# Nanobody design against a Chitinophaga DUF4878 protein

The target was a DUF4878 domain-containing protein from Chitinophaga, and the sequence used may be a single domain of it. The site spanned helices, strands and loops, mixing hydrophobic side chains with charges of both signs. The binder was a nanobody of 119 residues.

Target sequence: MVNRYKYSSILIMVTILFCIVSCRSQDRKNEVKINTANKFMKYLKNNEVDSAKSMLGFSLADLGKDEEIFRFEIKKASDILTIYGIPDTSVFFAEKDSLGLMQRTYINVPISVKESPDNKLLKVTIRVSFLDRIGDYKLASYEIITDYRKSIIRPFN

Starting nanobody: QVQLQESGGGLVQAGGSLRLSCAASGTIFRFNDMGWYRQAPGKQREWVAGITPDGLTSYADFVKGRFTISRDNAKNTVFLQMNSLKPEDTAVYYCNRVQWRSSRSSGPWGKGTQVTVSS

The two are predicted to dock like this:
């Protein structure tokens, strides 16, 4: 028992140290991307849509027939940020393409959305991506991820 | 809603070629990495090739050198040029956005296009 707890504590401490070192290294690597994502959020919140568009790492002419979807989605993101605000960058978090095939890093911006206790909880994340070939100051994409929780309203008796 | 329509499959003899096409709509095509997948009867669907919006390509080891993925962003279309086809390439071929794990329910699949390679 005592030896098991001693080895278990050492394993936990080594695991925590490895996670801390890995997180700090990833945070430094992603600090520029997080700052770029925050700048994009600020342009959207301030309704500076042309400045937000200028942060994309490709010509808007490349959108072709998708331009109307793009305008709708950028307006949706702007409205969300105007209503709920931009969270502190300390809650932004990075994810890499788990397959490692495309050299893509995502920065997730979780929006703090609150509804009354009697309504569905709305969870919103605005996610931007970076490609190594575009660098850390231009975005490859953005998207809005919404999750709804269904309320069970059925009476039990 | 994302829609994917594959075409260009058919019956060919071993050593032959086919060019597959995939039209995508309901998403910002320029934002998406696109990929080809295939599924033979009784097997799991497997990734074949991928392409970024800016043209960086990647291939599964079993098809490297014989297949070429490309895209036309103006037409929201992705292609797979398949050369030196082998009977083991027989499968239904699908295109999709390259899905990484957070969007498991969002990636509708098209009907696919059948490729049959006779010996």
């Amino acid at each position: 028992m005592v030896n098991r707890y001693k080895y278990s504590s050492i394993l936990i401490m080594v695991t925590i140290l490895f996670c801390i070192v890995s997180c700090r290294s990833q945070d430094r690597k992603n600090e520029v991307k997080i700052n770029t994502a925050n700048k994009f959020m600020k342009y959207l919140k301030n309704n500076e849509v042309d400045s937000a568009k200028s942060m994309l790492g490709f010509s808007l002419a490349d959108l072709g027939k998708d331009e109307e979807i793009f305008r709708f989605e950028i307006k949706k993101a702007s409205d969300i940020l105007t209503i709920y605000g931009i969270p502190d960058t300390s809650v932004f978090f990075a994810e890499k393409d788990s397959l490692g095939l495309m050299q893509r890093t995502y920065i997730n911006v979780p929006i703090s959305v609150k509804e009354s206790p009697d309504n569905k909880l709305l969870k919103v994340t605005i996610r931007v991506s970076f490609l190594d070939r575009i660098g850390d100051y231009k975005l490859a994409s953005y998207e809005i991820i919404t999750d709804y929780r269904k309320s069970i309203i059925r009476p039990f008796n | 809603q994302v829609q994917l329509q594959e075409s260009g499959g058919g019956l060919v003899q071993a050593g032959g070629s086919l060019r597959l096409s995939c039209a995508a709509s309901g998403t910002i095509f320029r934002f998406n990495d696109m990929g080809w997948y295939r599924q033979a009867p009784g097997k799991q669907r497997e990734w074949v090739a991928g392409i970024t919006p800016d043209g960086l390509t990647s291939y599964a080891d079993f098809v490297k050198g014989r297949f070429t993925i490309s895209r036309d962003n103006a037409k929201n279309t992705v292609f797979l040029q398949m050369n030196s086809l082998k009977p083991e390439d027989t499968a239904v071929y699908y295109c999709n956005r390259v899905q990484w794990r957070s969007s498991r329910s969002s990636g509708p699949w098209g009907k696919g296009t059948q490729v049959t390679v006779s010996s």

Residues are numbered sequentially along each chain, not by an antibody scheme. All structures and changes in binding described here were computed, and none was measured.

In the starting model, CDR1 lay against the target's F58, I69, F70 and Y142. Salt bridges joined the binder's R30, D33, D54 and R101 to the target's D62, R104, R133 and E95, respectively. Each round mutated the best design so far, called the reference, and was compared with it.

## The salt bridges

Round 1 changed D to N at position 54, in CDR2, and the prediction was a far less potent binder. The aspartate had formed a salt bridge with the target's R133. Asparagine is nearly the same shape but neutral, so the lost charge was the likely cause. The variant could not be placed reliably on the target, and the starting design remained the reference.

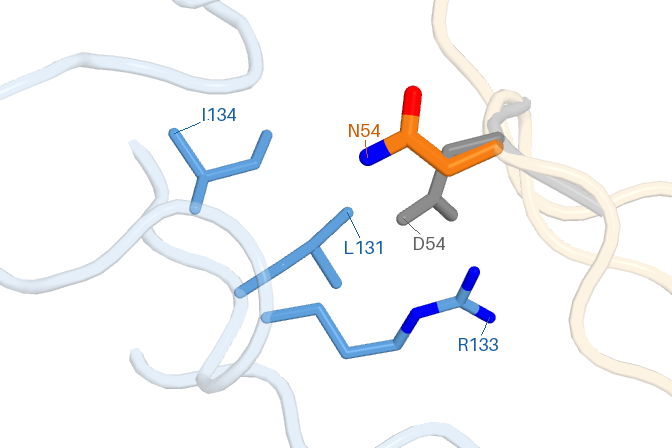
D to N at position 54, laid onto the earlier pose near the target's L131, R133 and I134, with the old side chain gray, the new one orange and target residues blue. Here and below, any dashes link polar atoms that lie close in one sampled model; a bond that most other predictions lack is treated as absent in the text.

Round 2 swapped in D to W at position 33, in CDR1, and R to I at position 101, in CDR3, severely impairing predicted binding. Hydrophobic side chains could not replace the salt bridges to the target's R104 and E95. No dependable pose emerged, and the share of each mutation was unknown. Neither was kept.

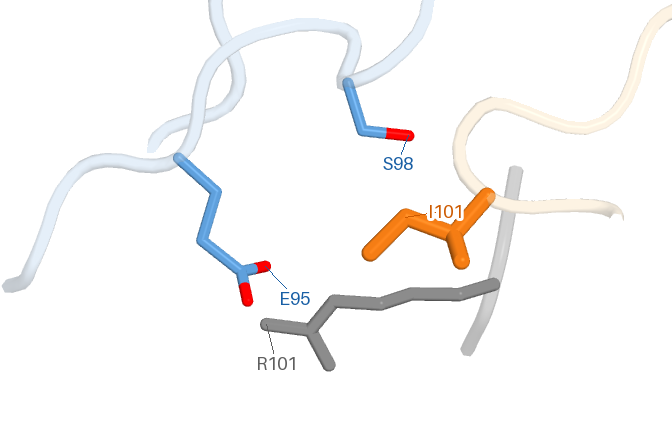
R to I at position 101, laid onto the earlier pose beside the target's E95 and S98.

## CDR1 and the neighboring CDR2 loop

After round 3 changed F to I at position 31, in CDR1, the predicted affinity was higher. The phenylalanine had rested against the target's F58, F70, S141 and Y142, whereas isoleucine reached only S141 and Y142. The binder's R30 gave up its contact with the target's F58 and its salt bridge to D62. In exchange, the binder's W47 met the target's L99 and G100, and the binder's T52 gained a hydrogen bond to R133. The smaller side chain may have let the whole nanobody settle differently. This variant became the reference.

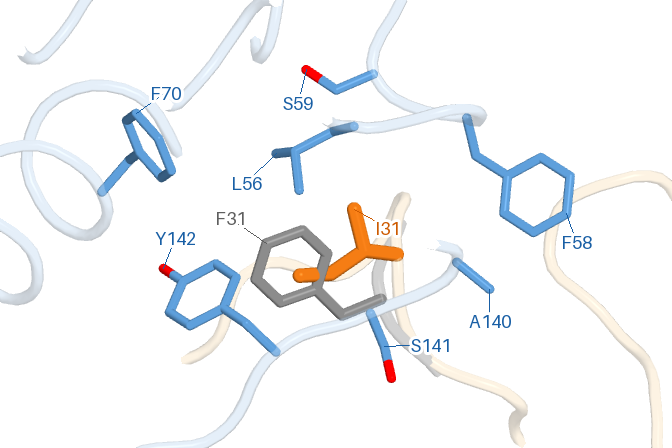
F to I at position 31, among the target's F58, F70, S141 and Y142.

Round 4 changed R to S at position 30, in CDR1, and predicted binding moved sharply downward. In the reference, the arginine hydrogen-bonded to the backbone of the target's D62 and lay against L63. Serine was probably too short to do the same, although the model gave no trustworthy pose to check. The arginine stayed.

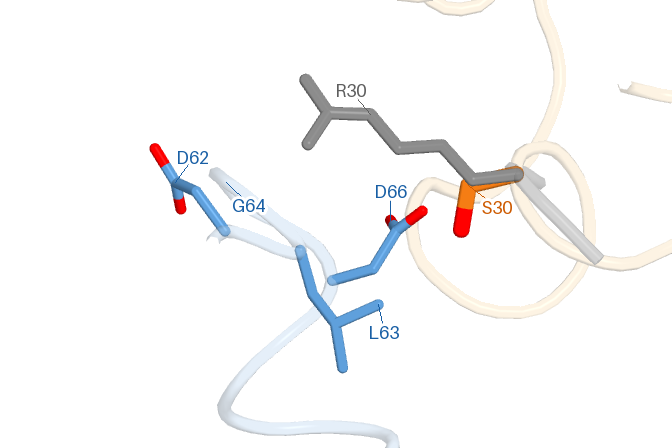
R to S at position 30, laid onto the earlier pose near the target's D62, L63 and D66.

Round 5 combined T to I at position 27, in CDR1, with T to S at position 52, in CDR2, and was predicted to make the binder more potent. Both residues at position 27 only grazed the target's D66 and I69. Serine at 52 kept the hydrogen bond to the target's R133 but, lacking threonine's methyl group, no longer touched M102. The binder's S105 also lost a hydrogen bond to the target's E143. These contacts did not explain the gain, and neither mutation could be credited alone. Both entered the reference.

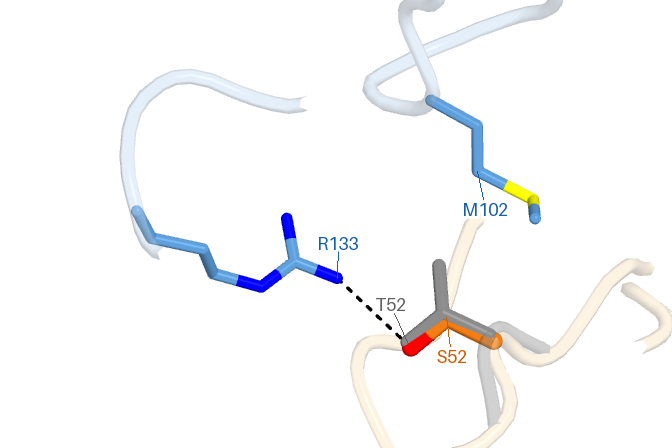
T to S at position 52, beside the target's M102 and R133.

Round 6 introduced I to P at position 27 and D to L at position 33, which greatly weakened predicted binding. Position 27 had made little contact, but proline could have constrained the CDR1 backbone. The binder's D33 had touched the target's M102 and paired with R104, and leucine offered no charge for that pairing. No reliable pose was found, and both mutations were dropped. As in round 2, D33 was not changed alone, so its importance remained an inference.

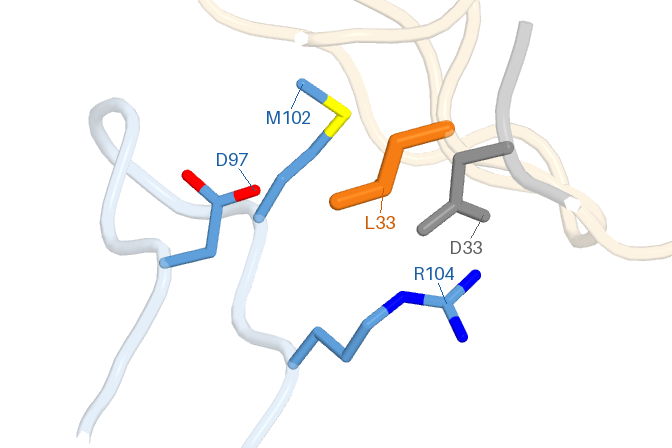
D to L at position 33, laid onto the earlier pose near the target's D97, M102 and R104.

## Contacts across all three CDRs

After round 7 changed I to L at position 27 and W to M at position 100, in CDR3, the predicted affinity was about the same. Leucine skimmed the target's D66 and I69 just as isoleucine had. The tryptophan had covered the target's D97, S98, L99, M102, R104 and Y106, with a hydrogen bond to Y106. Methionine retained only the packing against D97 and Y106, and the binder's S102 lost its hydrogen bond to the target's R127. The broad footprint of the tryptophan therefore seemed dispensable, unless the two mutations offset each other. The reference was unchanged.

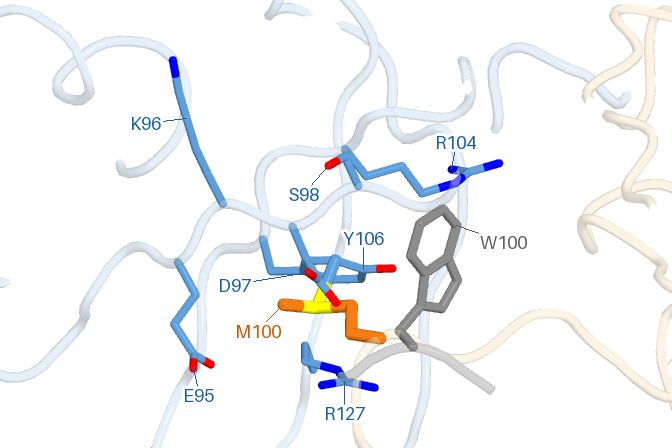
W to M at position 100, near the target's D97, S98, R104 and Y106.

Round 8 changed D to Q at position 54, and the predicted direction was steeply downward. Glutamine still touched the target's F58 and R133, but the salt bridge was gone, as was the hydrogen bond from the binder's S52 to R133. The binder's W47 lost the target's G100. New contacts from the binder's L56 and S58 to the target's L99, G100 and M102 did not compensate. With both neutral amides faring badly, the negative charge appeared to be what mattered, and D54 was retained.

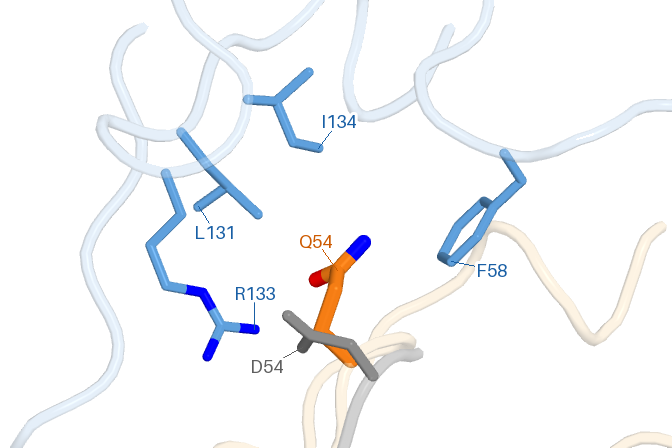
D to Q at position 54, with the target's F58, L131, R133 and I134.

Round 9 paired I to H at position 28, in CDR1, with P to L at position 53, in CDR2, and was expected to leave the binder far less potent. The isoleucine had nestled among the target's L63, D66, I69, F70 and Y142, a largely hydrophobic patch likely to suit a polar histidine poorly. The proline had rested on the target's F58 and may also have shaped CDR2. The variant's placement was uncertain, either mutation could have been responsible, and neither was kept.

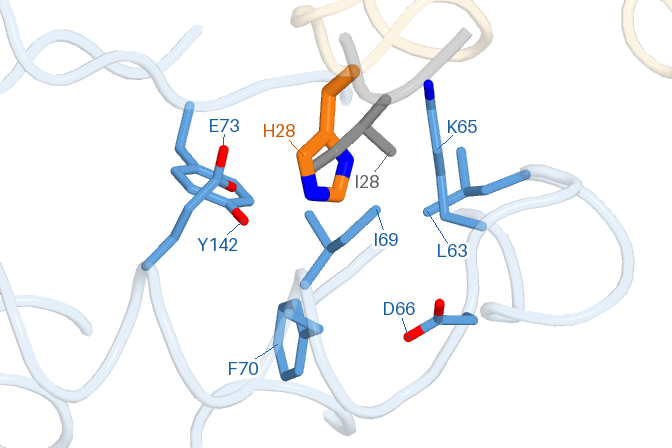
I to H at position 28, laid onto the earlier pose among the target's L63, D66, I69, F70 and Y142.

## CDR1 near the target's Y142 and D62

Round 10 swapped in I to V at position 31 and S to T at position 105, in CDR3, markedly impairing predicted binding. The isoleucine had leaned on the target's Y142, while valine touched the target's L60 instead, as did the binder's R30. Position 105 barely reached the target's E143 with either residue. Valine may have been too short to hold CDR1 against Y142, but it was not tested alone. The reference stood.

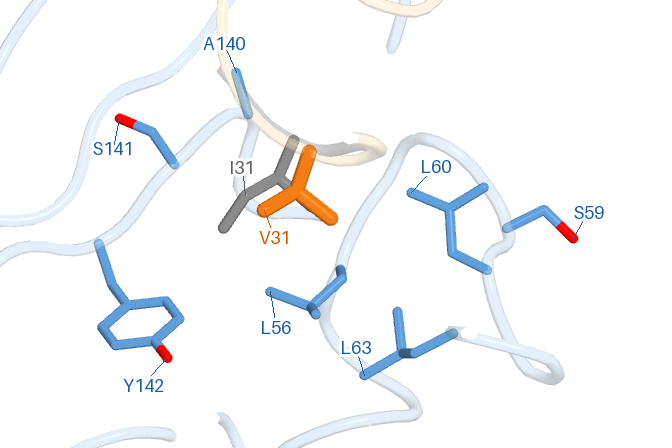
I to V at position 31, near the target's L60, S141 and Y142.

After round 11 changed I to Y at position 31, the predicted affinity was much lower. Tyrosine extended beyond the target's Y142 to F58, F70 and S141, much as the original phenylalanine had. Elsewhere, the binder's W47, S58 and W100 lost contact with the target's G100, M102 and S98, respectively. As in round 3, an aromatic ring here seemed to buy local contact at the expense of fit elsewhere. Isoleucine stayed.

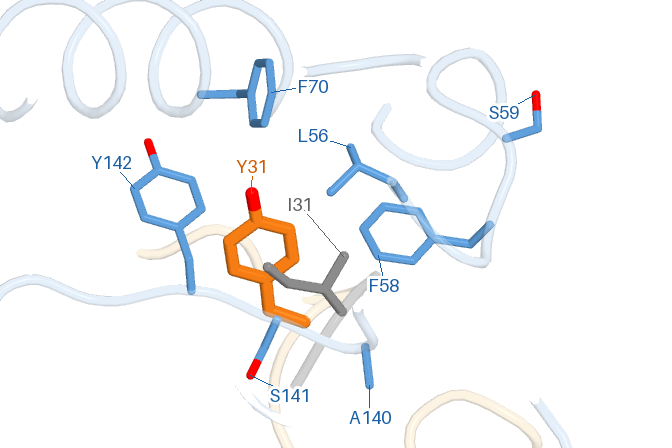
I to Y at position 31, among the target's F58, F70, S141 and Y142.

Round 12 combined I to Y at position 31 with G to N at position 50, in CDR2, and predicted binding fell far below the reference. This time tyrosine lay against the target's L56, S59, L63, F70 and Y142 and hydrogen-bonded to S59. Asparagine packed against the target's M102, which glycine had scarcely reached, and the binder's R30 picked up the target's L60. Tyrosine alone had already caused a large drop, so little could be concluded about N50. Both were discarded.

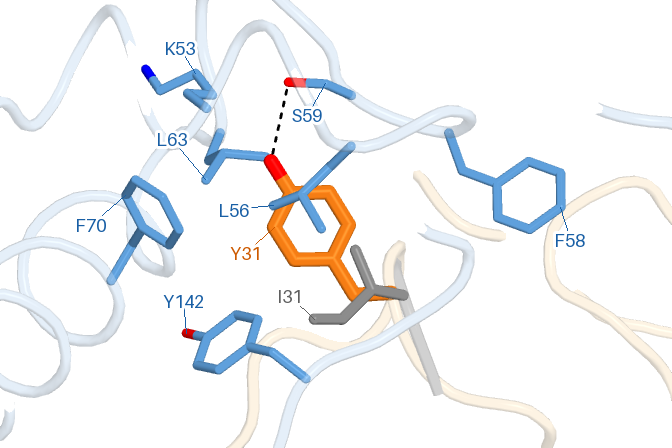
I to Y at position 31, in the variant also carrying N50, near the target's L56, S59, L63, F70 and Y142.

Round 13 changed R to E at position 30 and was predicted to make the binder much less potent. The arginine had touched the target's S59 and hydrogen-bonded to the backbone of D62. Glutamate could not donate that bond and would have brought negative charge toward the target's D62 and D66. Like serine, it yielded no convincing pose, suggesting a need for a long, positively charged donor. R30 was retained.

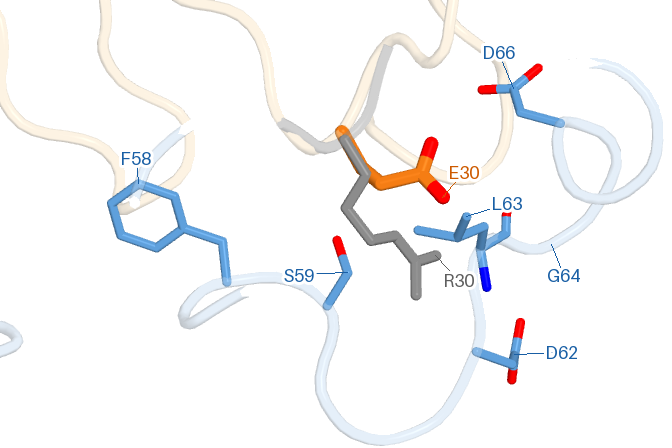
R to E at position 30, laid onto the earlier pose near the target's S59, D62, L63 and D66.

## CDR2 near the target's F58 and R133

Round 14 swapped in P to F at position 53, strongly impairing predicted binding. Phenylalanine kept the proline's contact with the target's F58 and added L131, I134 and A140. The binder's I31 gained contact with F58, while its D54 lost it. The added hydrophobic packing did not account for the drop, which may have reflected crowding or the loss of proline's hold on the loop. Proline stayed.

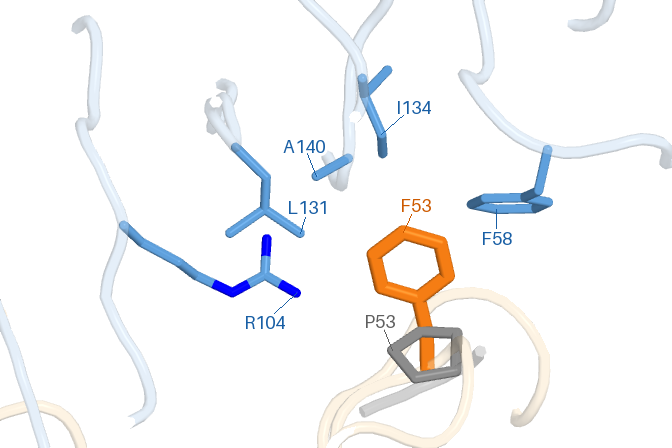
P to F at position 53, among the target's F58, L131, I134 and A140.

After round 15 changed S to Y at position 52, the predicted affinity was essentially the same. Serine's hydrogen bond to the target's R133 gave way to packing against M102, L131 and R133 and a hydrogen bond to the backbone of Q103. The position evidently had room for a ring, and the new contacts may have balanced the lost bond. Serine remained in the reference.

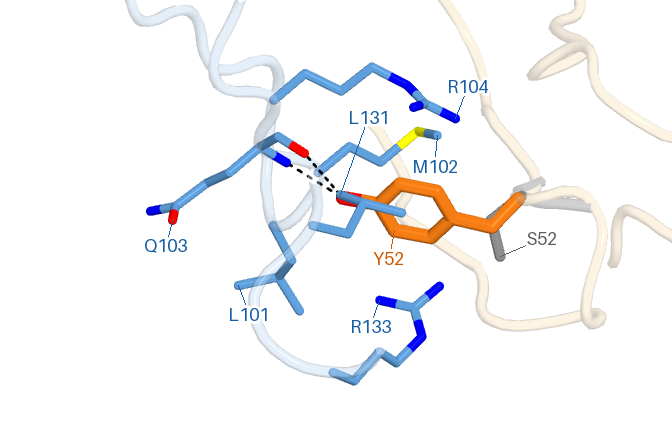
S to Y at position 52, near the target's M102, Q103, L131 and R133.

## The resulting design

The best design came from round 5 and carried T to I at position 27, F to I at position 31 and T to S at position 52. It was predicted to bind far better than the starting nanobody, with moderate confidence in the modelled interface.

Final nanobody: QVQLQESGGGLVQAGGSLRLSCAASGIIFRINDMGWYRQAPGKQREWVAGISPDGLTSYADFVKGRFTISRDNAKNTVFLQMNSLKPEDTAVYYCNRVQWRSSRSSGPWGKGTQVTVSS

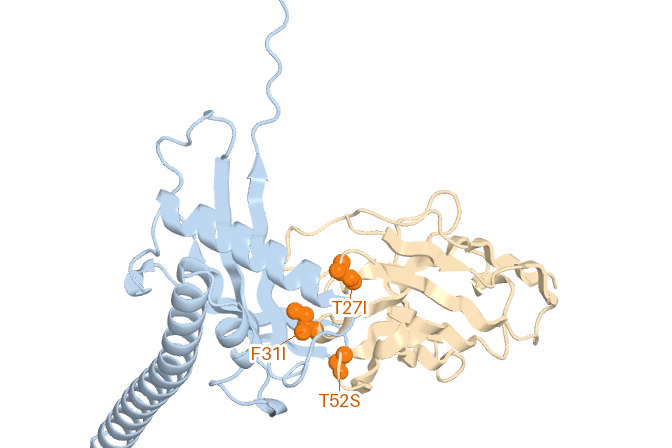
The whole final complex, with the target pale blue, the binder pale orange and the side chains that differ from the start as orange spheres.

## What the target wants from a binder

The predictions most clearly favored four binder residues: an acidic D54 facing the target's R133, a long, basic R30 by the backbone of D62, a medium-sized aliphatic I31 against Y142, and a compact P53 on F58. They also supported keeping a hydrophobic I28 in the patch around the target's F70 and an acidic D33 opposite R104, although these were changed only in pairs.

Binder position 52 accepted serine or tyrosine. Positions 27 and 100 tolerated leucine and methionine together, though W100 made the broader contact with the target between D97 and Y106.

The predictions argued against neutral amides at binder position 54, serine or glutamate at 30, and aromatic rings at 31 or 53. At those last two positions, side chains that touched more of the target were predicted to bind it less well.